# Mutating a minibinder against the gkaA carrier domain

The target was the carrier domain of the hybrid PKS-NRPS synthetase gkaA from Penicillium citrinum.

Target sequence: FSLTPTEDKLARVWDSILPLQSQGLHTLTSASDFFQVGGNSMLLIDLRNAVRREFDIDIPLLRLFEHSSISAMASLITPAS

Starting binder sequence: SYYEVELERLPPGRKRVVFYLDRDELEELLAPFLREGEVVAERSSPDGASIERRSGNARYRLRIRRRN

Predicted starting complex, target first:
């Protein structure tokens, strides 16, 4: 399944932060989980800052932690109405 | 001083992060943690405090230790 535009942009943000290329890069999917693909607390702080830059939205760390898949995190950025 | 804050989804082994936060950052984390869902346990100890919260089918634990 293809990513939505928000999911695709978010996946590129994750790719800029996570060391996926050096770990035998796999394509991120909507089900990919930040902490299962190499994320940690320091990278989560970097992610919040990158989301603020790229999407102009300030999402609390708790929300990013709770909604840590591509699809769930994208829903924080552009909720389905 | 600063705060060592452990945030963990229960049961242990699912996902866990540790943050090192100042007072303002701690308050930013705490406010939604306390507002969203149902607090099911609170504990104070010589090591600090812990708060356990349920949100839907998920349980989360927040442990806070002040460091100097």
């Amino acid at each position: 399944f293809s990513l939505t535009p928000t999911e695709d942009k978010l996946a590129r943000v994750w790719d800029s932060i996570l060391p996926l290329q050096s770990q035998g890069l796999h394509t991120l999917t909507s089900a990919s989980d930040f902490f299962q693909v190499g994320g940690n607390s320091m990278l989560l702080i970097d992610l919040r800052n990158a989301v603020r830059r790229e999407f102009d939205i300030d999402i609390p760390l708790l929300r990013l932690f709770e909604h840590s898949s591509i699809s769930a995190m994208a829903s924080l950025i552009t909720p389905a109405s | 001083s600063y705060y060592e804050v452990e945030l963990e989804r229960l049961p242990p082994g699912r996902k866990r992060v540790v943050f090192y936060l100042d007072r303002d950052e701690l308050e930013e984390l705490l406010a939604p943690f306390l507002r969203e869902g149902e607090v099911v346990a609170e504990r104070s100890s010589p090591d600090g405090a812990s708060i356990e919260r349920r949100s839907g089918n998920a349980r989360y634990r927040l442990r806070i230790r002040r460091r100097n």

All structures and outcomes here were computed, with each variant judged at its predicted interface, and none was measured.

## L to Y at position 29

The variant with L to Y at position 29 ranked lower than the starting design, which remained the incumbent. The mutation put a larger, aromatic side chain on the binder's helix, but neither design was placed reliably on the target, so contacts could not explain the result.

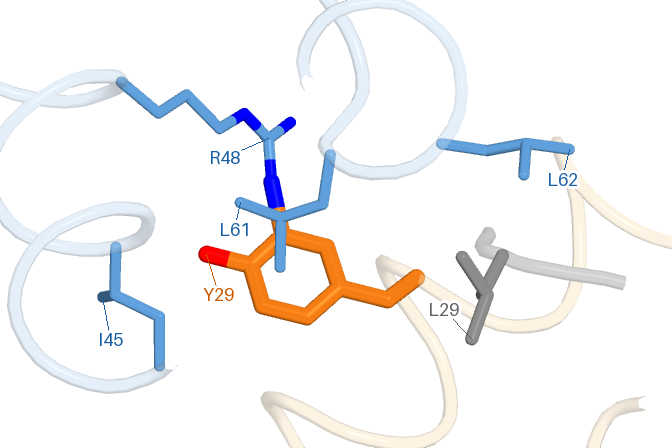
L to Y at position 29, with the old side chain in gray, the new one in orange, and target I45, R48, L61 and L62 in blue. Only one of the repeated predictions is pictured each time, with dashes for its possible hydrogen bonds; the discussion ignores those that don't recur across predictions.

## E to V at position 8 and F to M at position 19

Combining E to V at position 8 with F to M at position 19 lowered predicted affinity. The binder's first strand lost a charge and its second an aromatic ring. The binding mode remained uncertain, and neither mutation could be blamed individually.

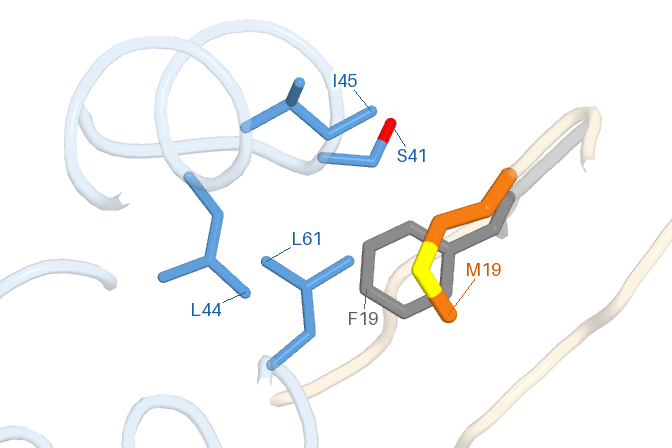
F to M at position 19, with target S41, L44, I45 and L61.

## P to N at position 32

With P to N at position 32, the modelled interface improved, and this variant became the incumbent. The binder now had a credible placement, in which N32 grazed target P60 and L62. So light a contact seemed too little to explain the gain. Proline cannot donate a backbone hydrogen bond, and removing it may have allowed a more regular helix against the target.

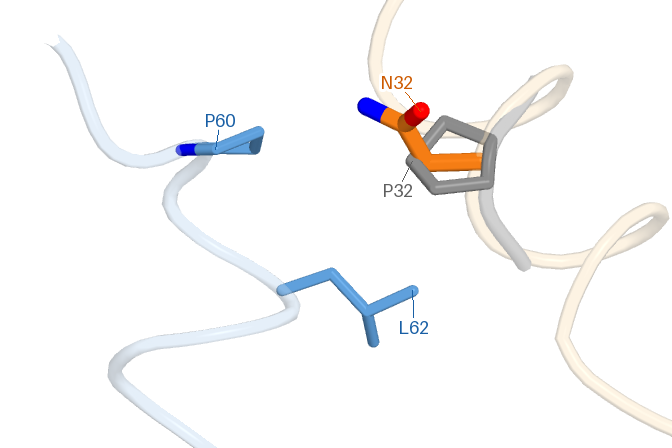
P to N at position 32, with target P60 and L62.

## V to T at position 18

V to T at position 18 underperformed in silico. In the incumbent, V18 on the second strand made a backbone hydrogen bond to target S41, whereas the variant had no dependable placement. Threonine offers the same backbone and nearly the same shape, so its polarity may have disturbed how the strand sat within the binder.

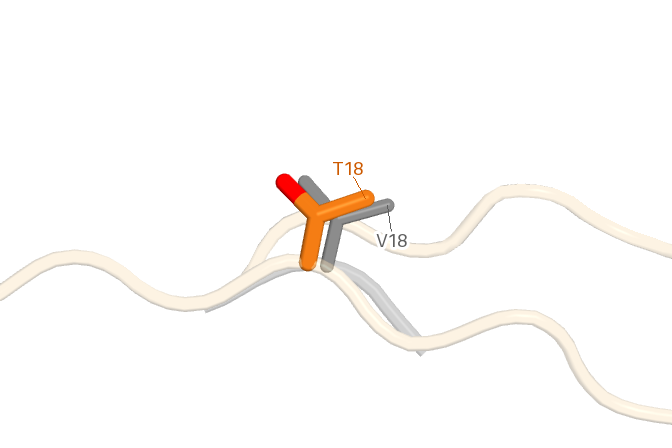
V to T at position 18, with no target residue near enough to draw.

## A to S at position 31

Predicted affinity was essentially unchanged by A to S at position 31, and alanine was kept. Neither side chain at this helix position held a steady contact with the target, which probably left the added hydroxyl little to do.

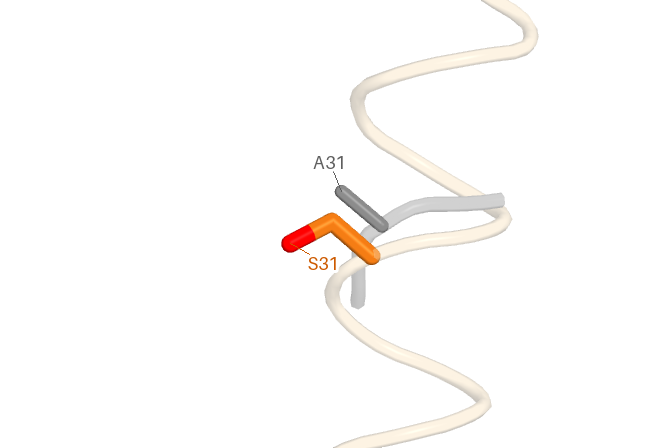
A to S at position 31, with no target residue within drawing range.

## Y to K at position 60

Y to K at position 60 ranked far lower than the incumbent. From the binder's fifth strand, Y60 had rested against target F65 and E66, and with lysine the docking became uncertain. A positive charge might have paired with target E66, but it apparently could not replace the broad packing surface of the ring.

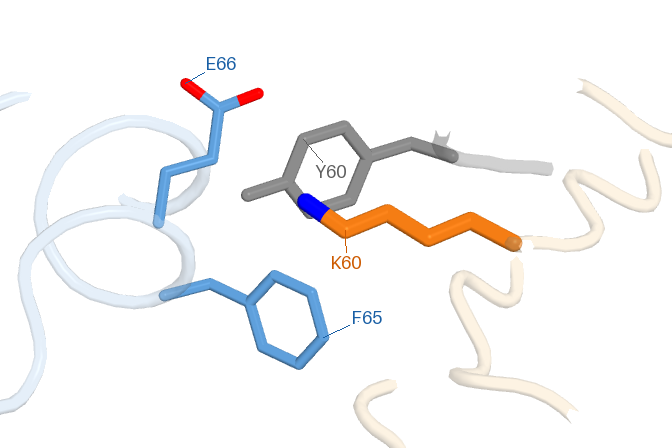
Y to K at position 60, with target F65 and E66.

## V to N at position 18

The modelled interface deteriorated with V to N at position 18. The arrangement that held the backbone of V18 to target S41 was no longer predicted with confidence. Together with the threonine result, this suggested that the strand was better supported by a nonpolar side chain, even though its contact ran through the backbone.

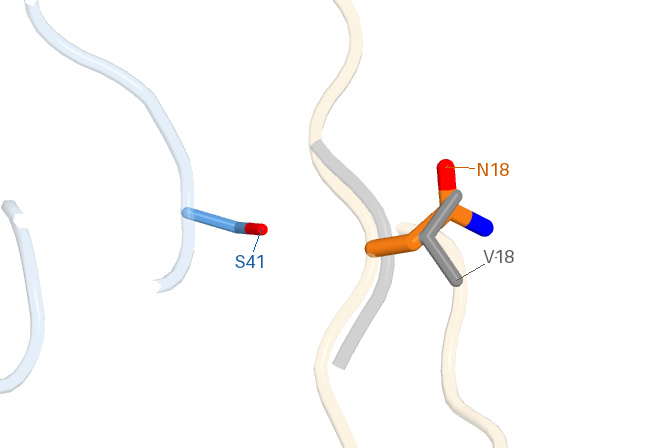
V to N at position 18, with target S41.

## K to L at position 15

Predicted affinity fell after K to L at position 15. On the second strand, K15 had lain against target F35 and F65 while hydrogen bonding to target S68 and the backbone of F65 and E66. The leucine variant found no reliable placement, plausibly because its shorter, branched side chain lacked both the reach and the amino group.

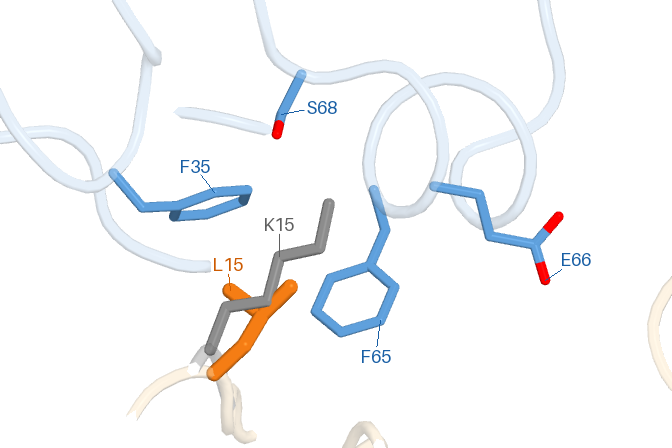
K to L at position 15, with target F35, F65, E66 and S68.

## V to T at position 18 and N to P at position 32

The variant carrying V to T at position 18 and N to P at position 32 ranked lower. Its position was too uncertain to support either the backbone bond to target S41 or the light contact with target P60 and L62. This fitted the single mutations, in which valine had beaten threonine and asparagine had beaten proline.

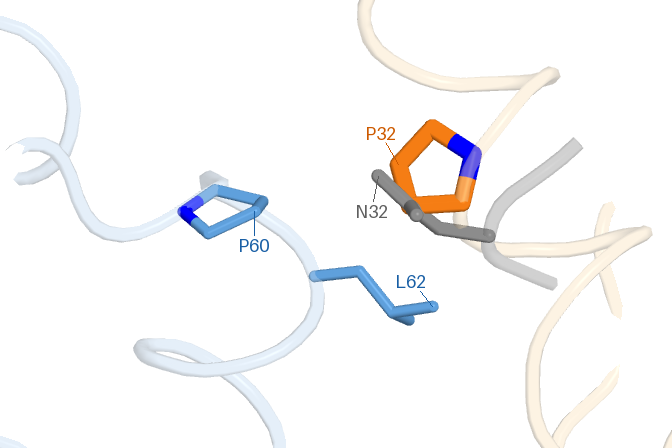
N to P at position 32, with target P60 and L62.

## F to L at position 19 and N to V at position 32

Together, F to L at position 19 and N to V at position 32 underperformed by a wide margin in silico. F19 had covered target S41, I45 and L61, and N32 had brushed target P60 and L62, but no clear binding mode survived. Leucine may have underfilled the largely hydrophobic patch beneath the ring, although the two effects could not be separated.

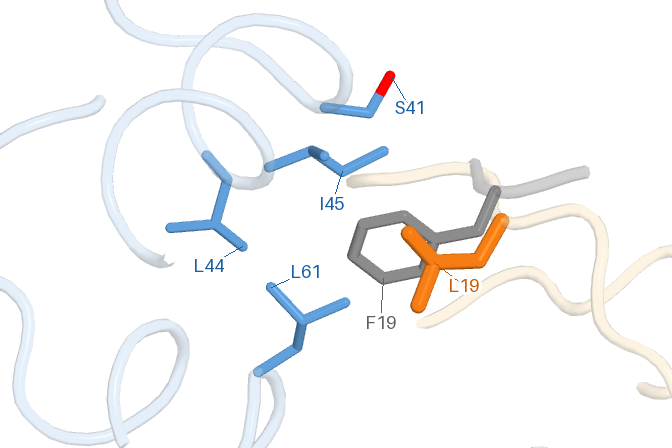
F to L at position 19, with target S41, L44, I45 and L61.

## V to F at position 17

V to F at position 17 gave a lower predicted affinity. On the second strand, V17 had nestled against target F35, S41 and F65, and the variant could not be docked with confidence. Despite those aromatic neighbours, the site probably had too little room for another ring.

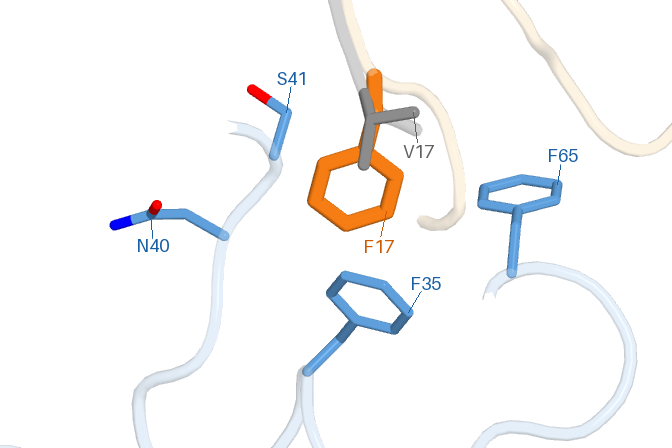
V to F at position 17, with target F35, N40, S41 and F65.

## E to Q at position 28

E to Q at position 28 ranked about level with the incumbent and was not carried forward. E28 had formed a salt bridge from the binder's helix to target R48, while glutamine made no lasting target contact. The bridge therefore seemed to contribute little, as often happens when water competes for both charges.

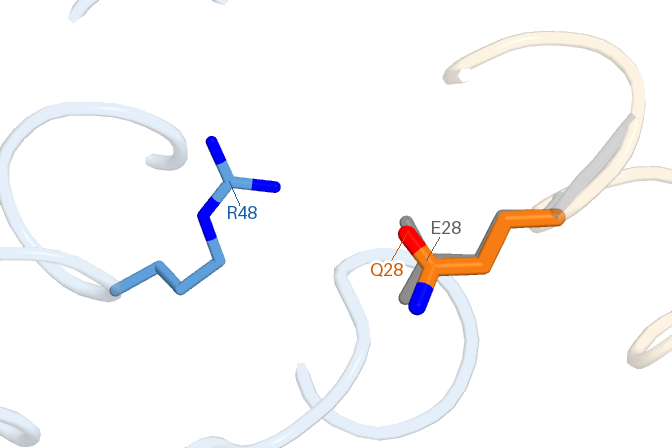
E to Q at position 28, with target R48.

## E to Y at position 8

After E to Y at position 8, the modelled interface deteriorated. E8, on the first strand, had only skimmed target F65, and tyrosine left the binder without a trustworthy placement. The loss of such a marginal contact did not explain the result.

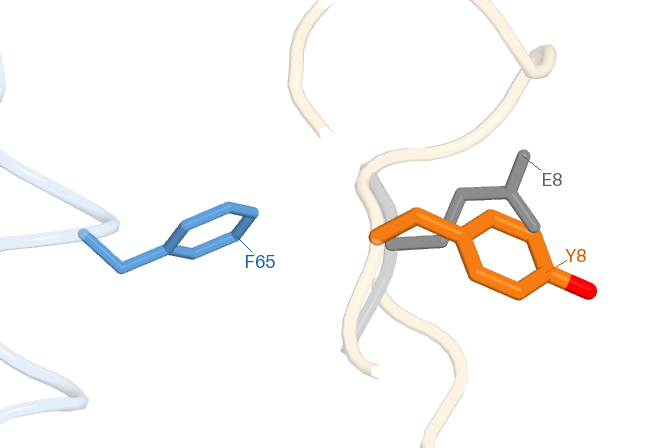
E to Y at position 8, with target F65.

## F to M at position 33

The variant with F to M at position 33 underperformed in silico. F33 had leaned from the binder's helix onto target L62, and with methionine the complex became poorly defined. Both residues are hydrophobic, so the rigid, flat shape of the ring may have been what mattered.

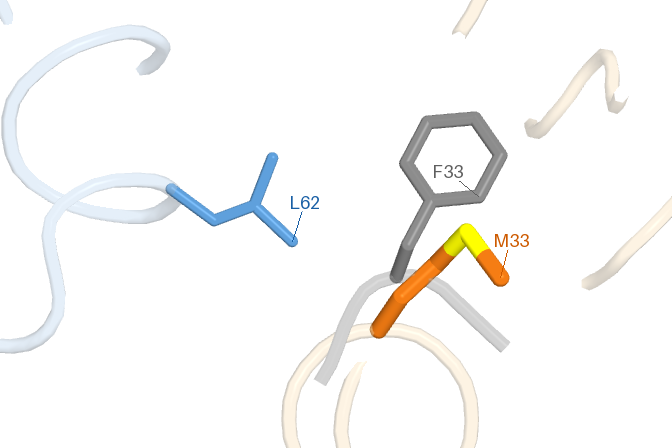
F to M at position 33, with target L62.

## V to I at position 17

V to I at position 17 ranked lower than the incumbent. One extra carbon turned valine's fit against target F35, S41 and F65 into an uncertain placement. As with phenylalanine, the likely cause was a tight limit on size.

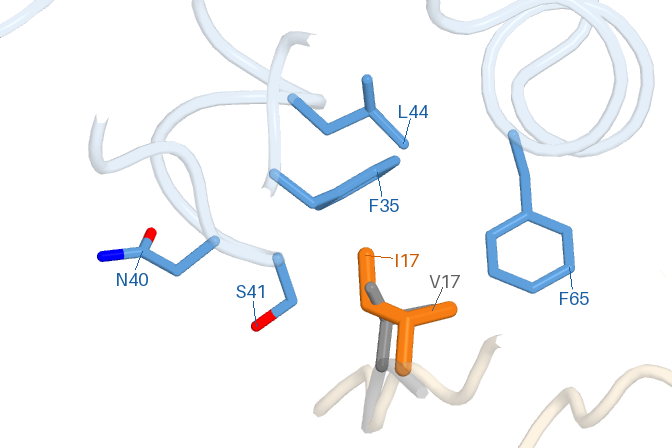
V to I at position 17, with target F35, N40, S41, L44 and F65.

## P to E at position 11 and V to T at position 17

Predicted affinity was far higher with P to E at position 11 and V to T at position 17, and both passed into the new incumbent. Position 11, on the first strand, had no stable target contact before or after. T17 still sat against target S41 and F65, though no longer F35, and gained a hydrogen bond to the backbone of target S41. Threonine plausibly supplied a polar partner without adding bulk, but this variant alone could not divide the credit.

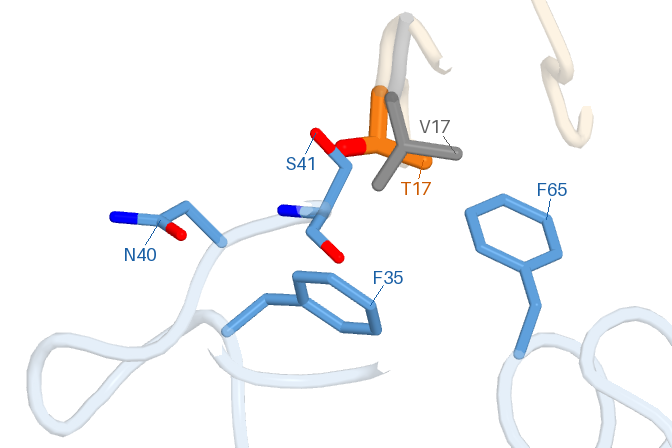
V to T at position 17, with target F35, N40, S41 and F65.

## T to V at position 17

T to V at position 17, with E11 retained, ranked far lower, so threonine stayed. Valine contacted target F35, S41 and F65 but could not make the hydrogen bond to the S41 backbone. Elsewhere, binder K15 lost its contact with target F35, and binder E36 no longer lay near the like charge of target E66. This reversion isolated threonine's contribution and pointed to its hydroxyl as the main source of the preceding gain.

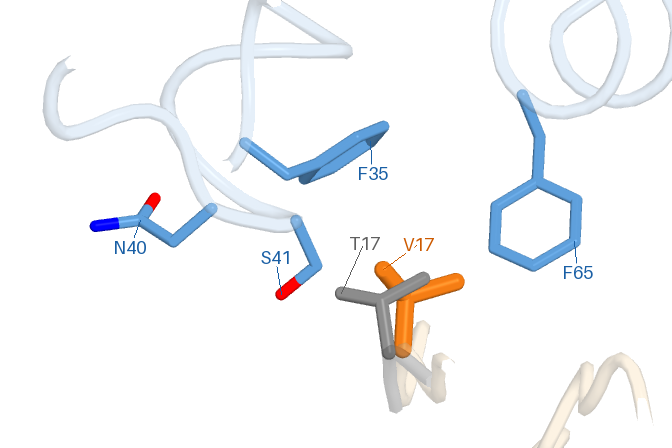
T to V at position 17, with target F35, N40, S41 and F65.

## E to L at position 25

E to L at position 25 outperformed the incumbent in silico and was carried forward. Glutamate at this helix position had made no persistent target contact, whereas leucine just reached target R48. It may have offered some nonpolar surface to the arginine's aliphatic stem or steadied the helix, but the contact was too faint to settle the cause.

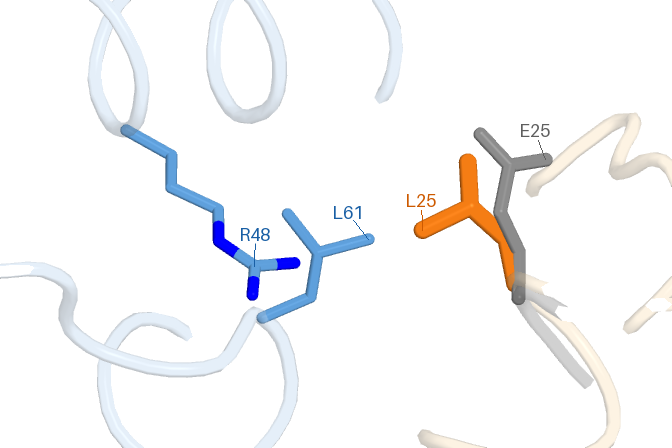
E to L at position 25, with target R48 and L61.

## K to M at position 15

With K to M at position 15, predicted affinity was lower, and lysine was retained. Methionine preserved the packing against target F35 and F65 but lost the hydrogen bonds to target S68 and the F65 backbone. Alongside the leucine variant, this suggested that lysine's polar tip mattered beyond the packing of its carbon chain.

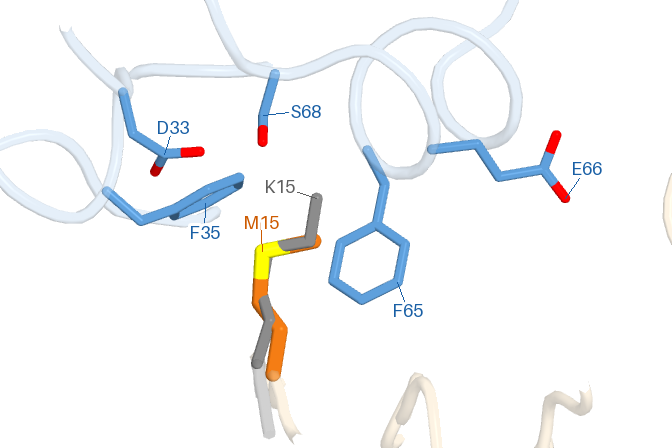
K to M at position 15, with target D33, F35, F65, E66 and S68.

## The resulting design and the target's preferences

The best design combined P to E at position 11, V to T at position 17, E to L at position 25 and P to N at position 32. It ranked far higher than the start, and its interface was predicted with confidence.

Final binder sequence: SYYEVELERLEPGRKRTVFYLDRDLLEELLANFLREGEVVAERSSPDGASIERRSGNARYRLRIRRRN

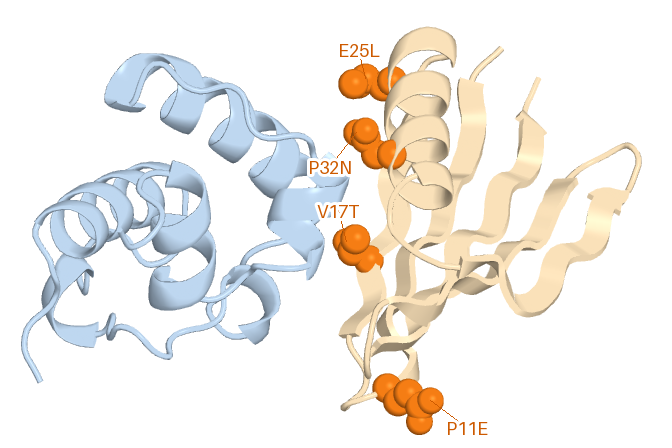
The whole final complex, with the target in pale blue, the binder in pale orange, and side chains that differ from the start as orange spheres.

The predictions favored a binder whose second strand combined close packing with well-placed hydrogen bonds. Position 17 did best with threonine, small enough to fit against target F35, S41 and F65 in the final model and able to bond to the S41 backbone. Position 15 favored lysine, with its long stem and donor tip. Position 18 favored nonpolar valine behind its backbone bond to target S41.

Around these, the models favored aromatic side chains: binder Y60 against target F65 and E66, and binder F33 against target L62. Binder F19, finally lying on target S41, L44 and L61, probably belonged with them, though it was never mutated alone. On the helix, asparagine was preferred to proline at position 32, and leucine to glutamate at position 25. Binder L7 contacted target L62 and F65, and binder R53 formed a salt bridge with target E66, but neither was varied. Nor was binder E36, which sat near that same negative charge. The salt bridge from binder E28 appeared dispensable.

The predictions argued against extra bulk at position 17, polar residues at 18, purely hydrophobic residues at 15, tyrosine at 8, proline at 32, and giving up the rings at 33 and 60.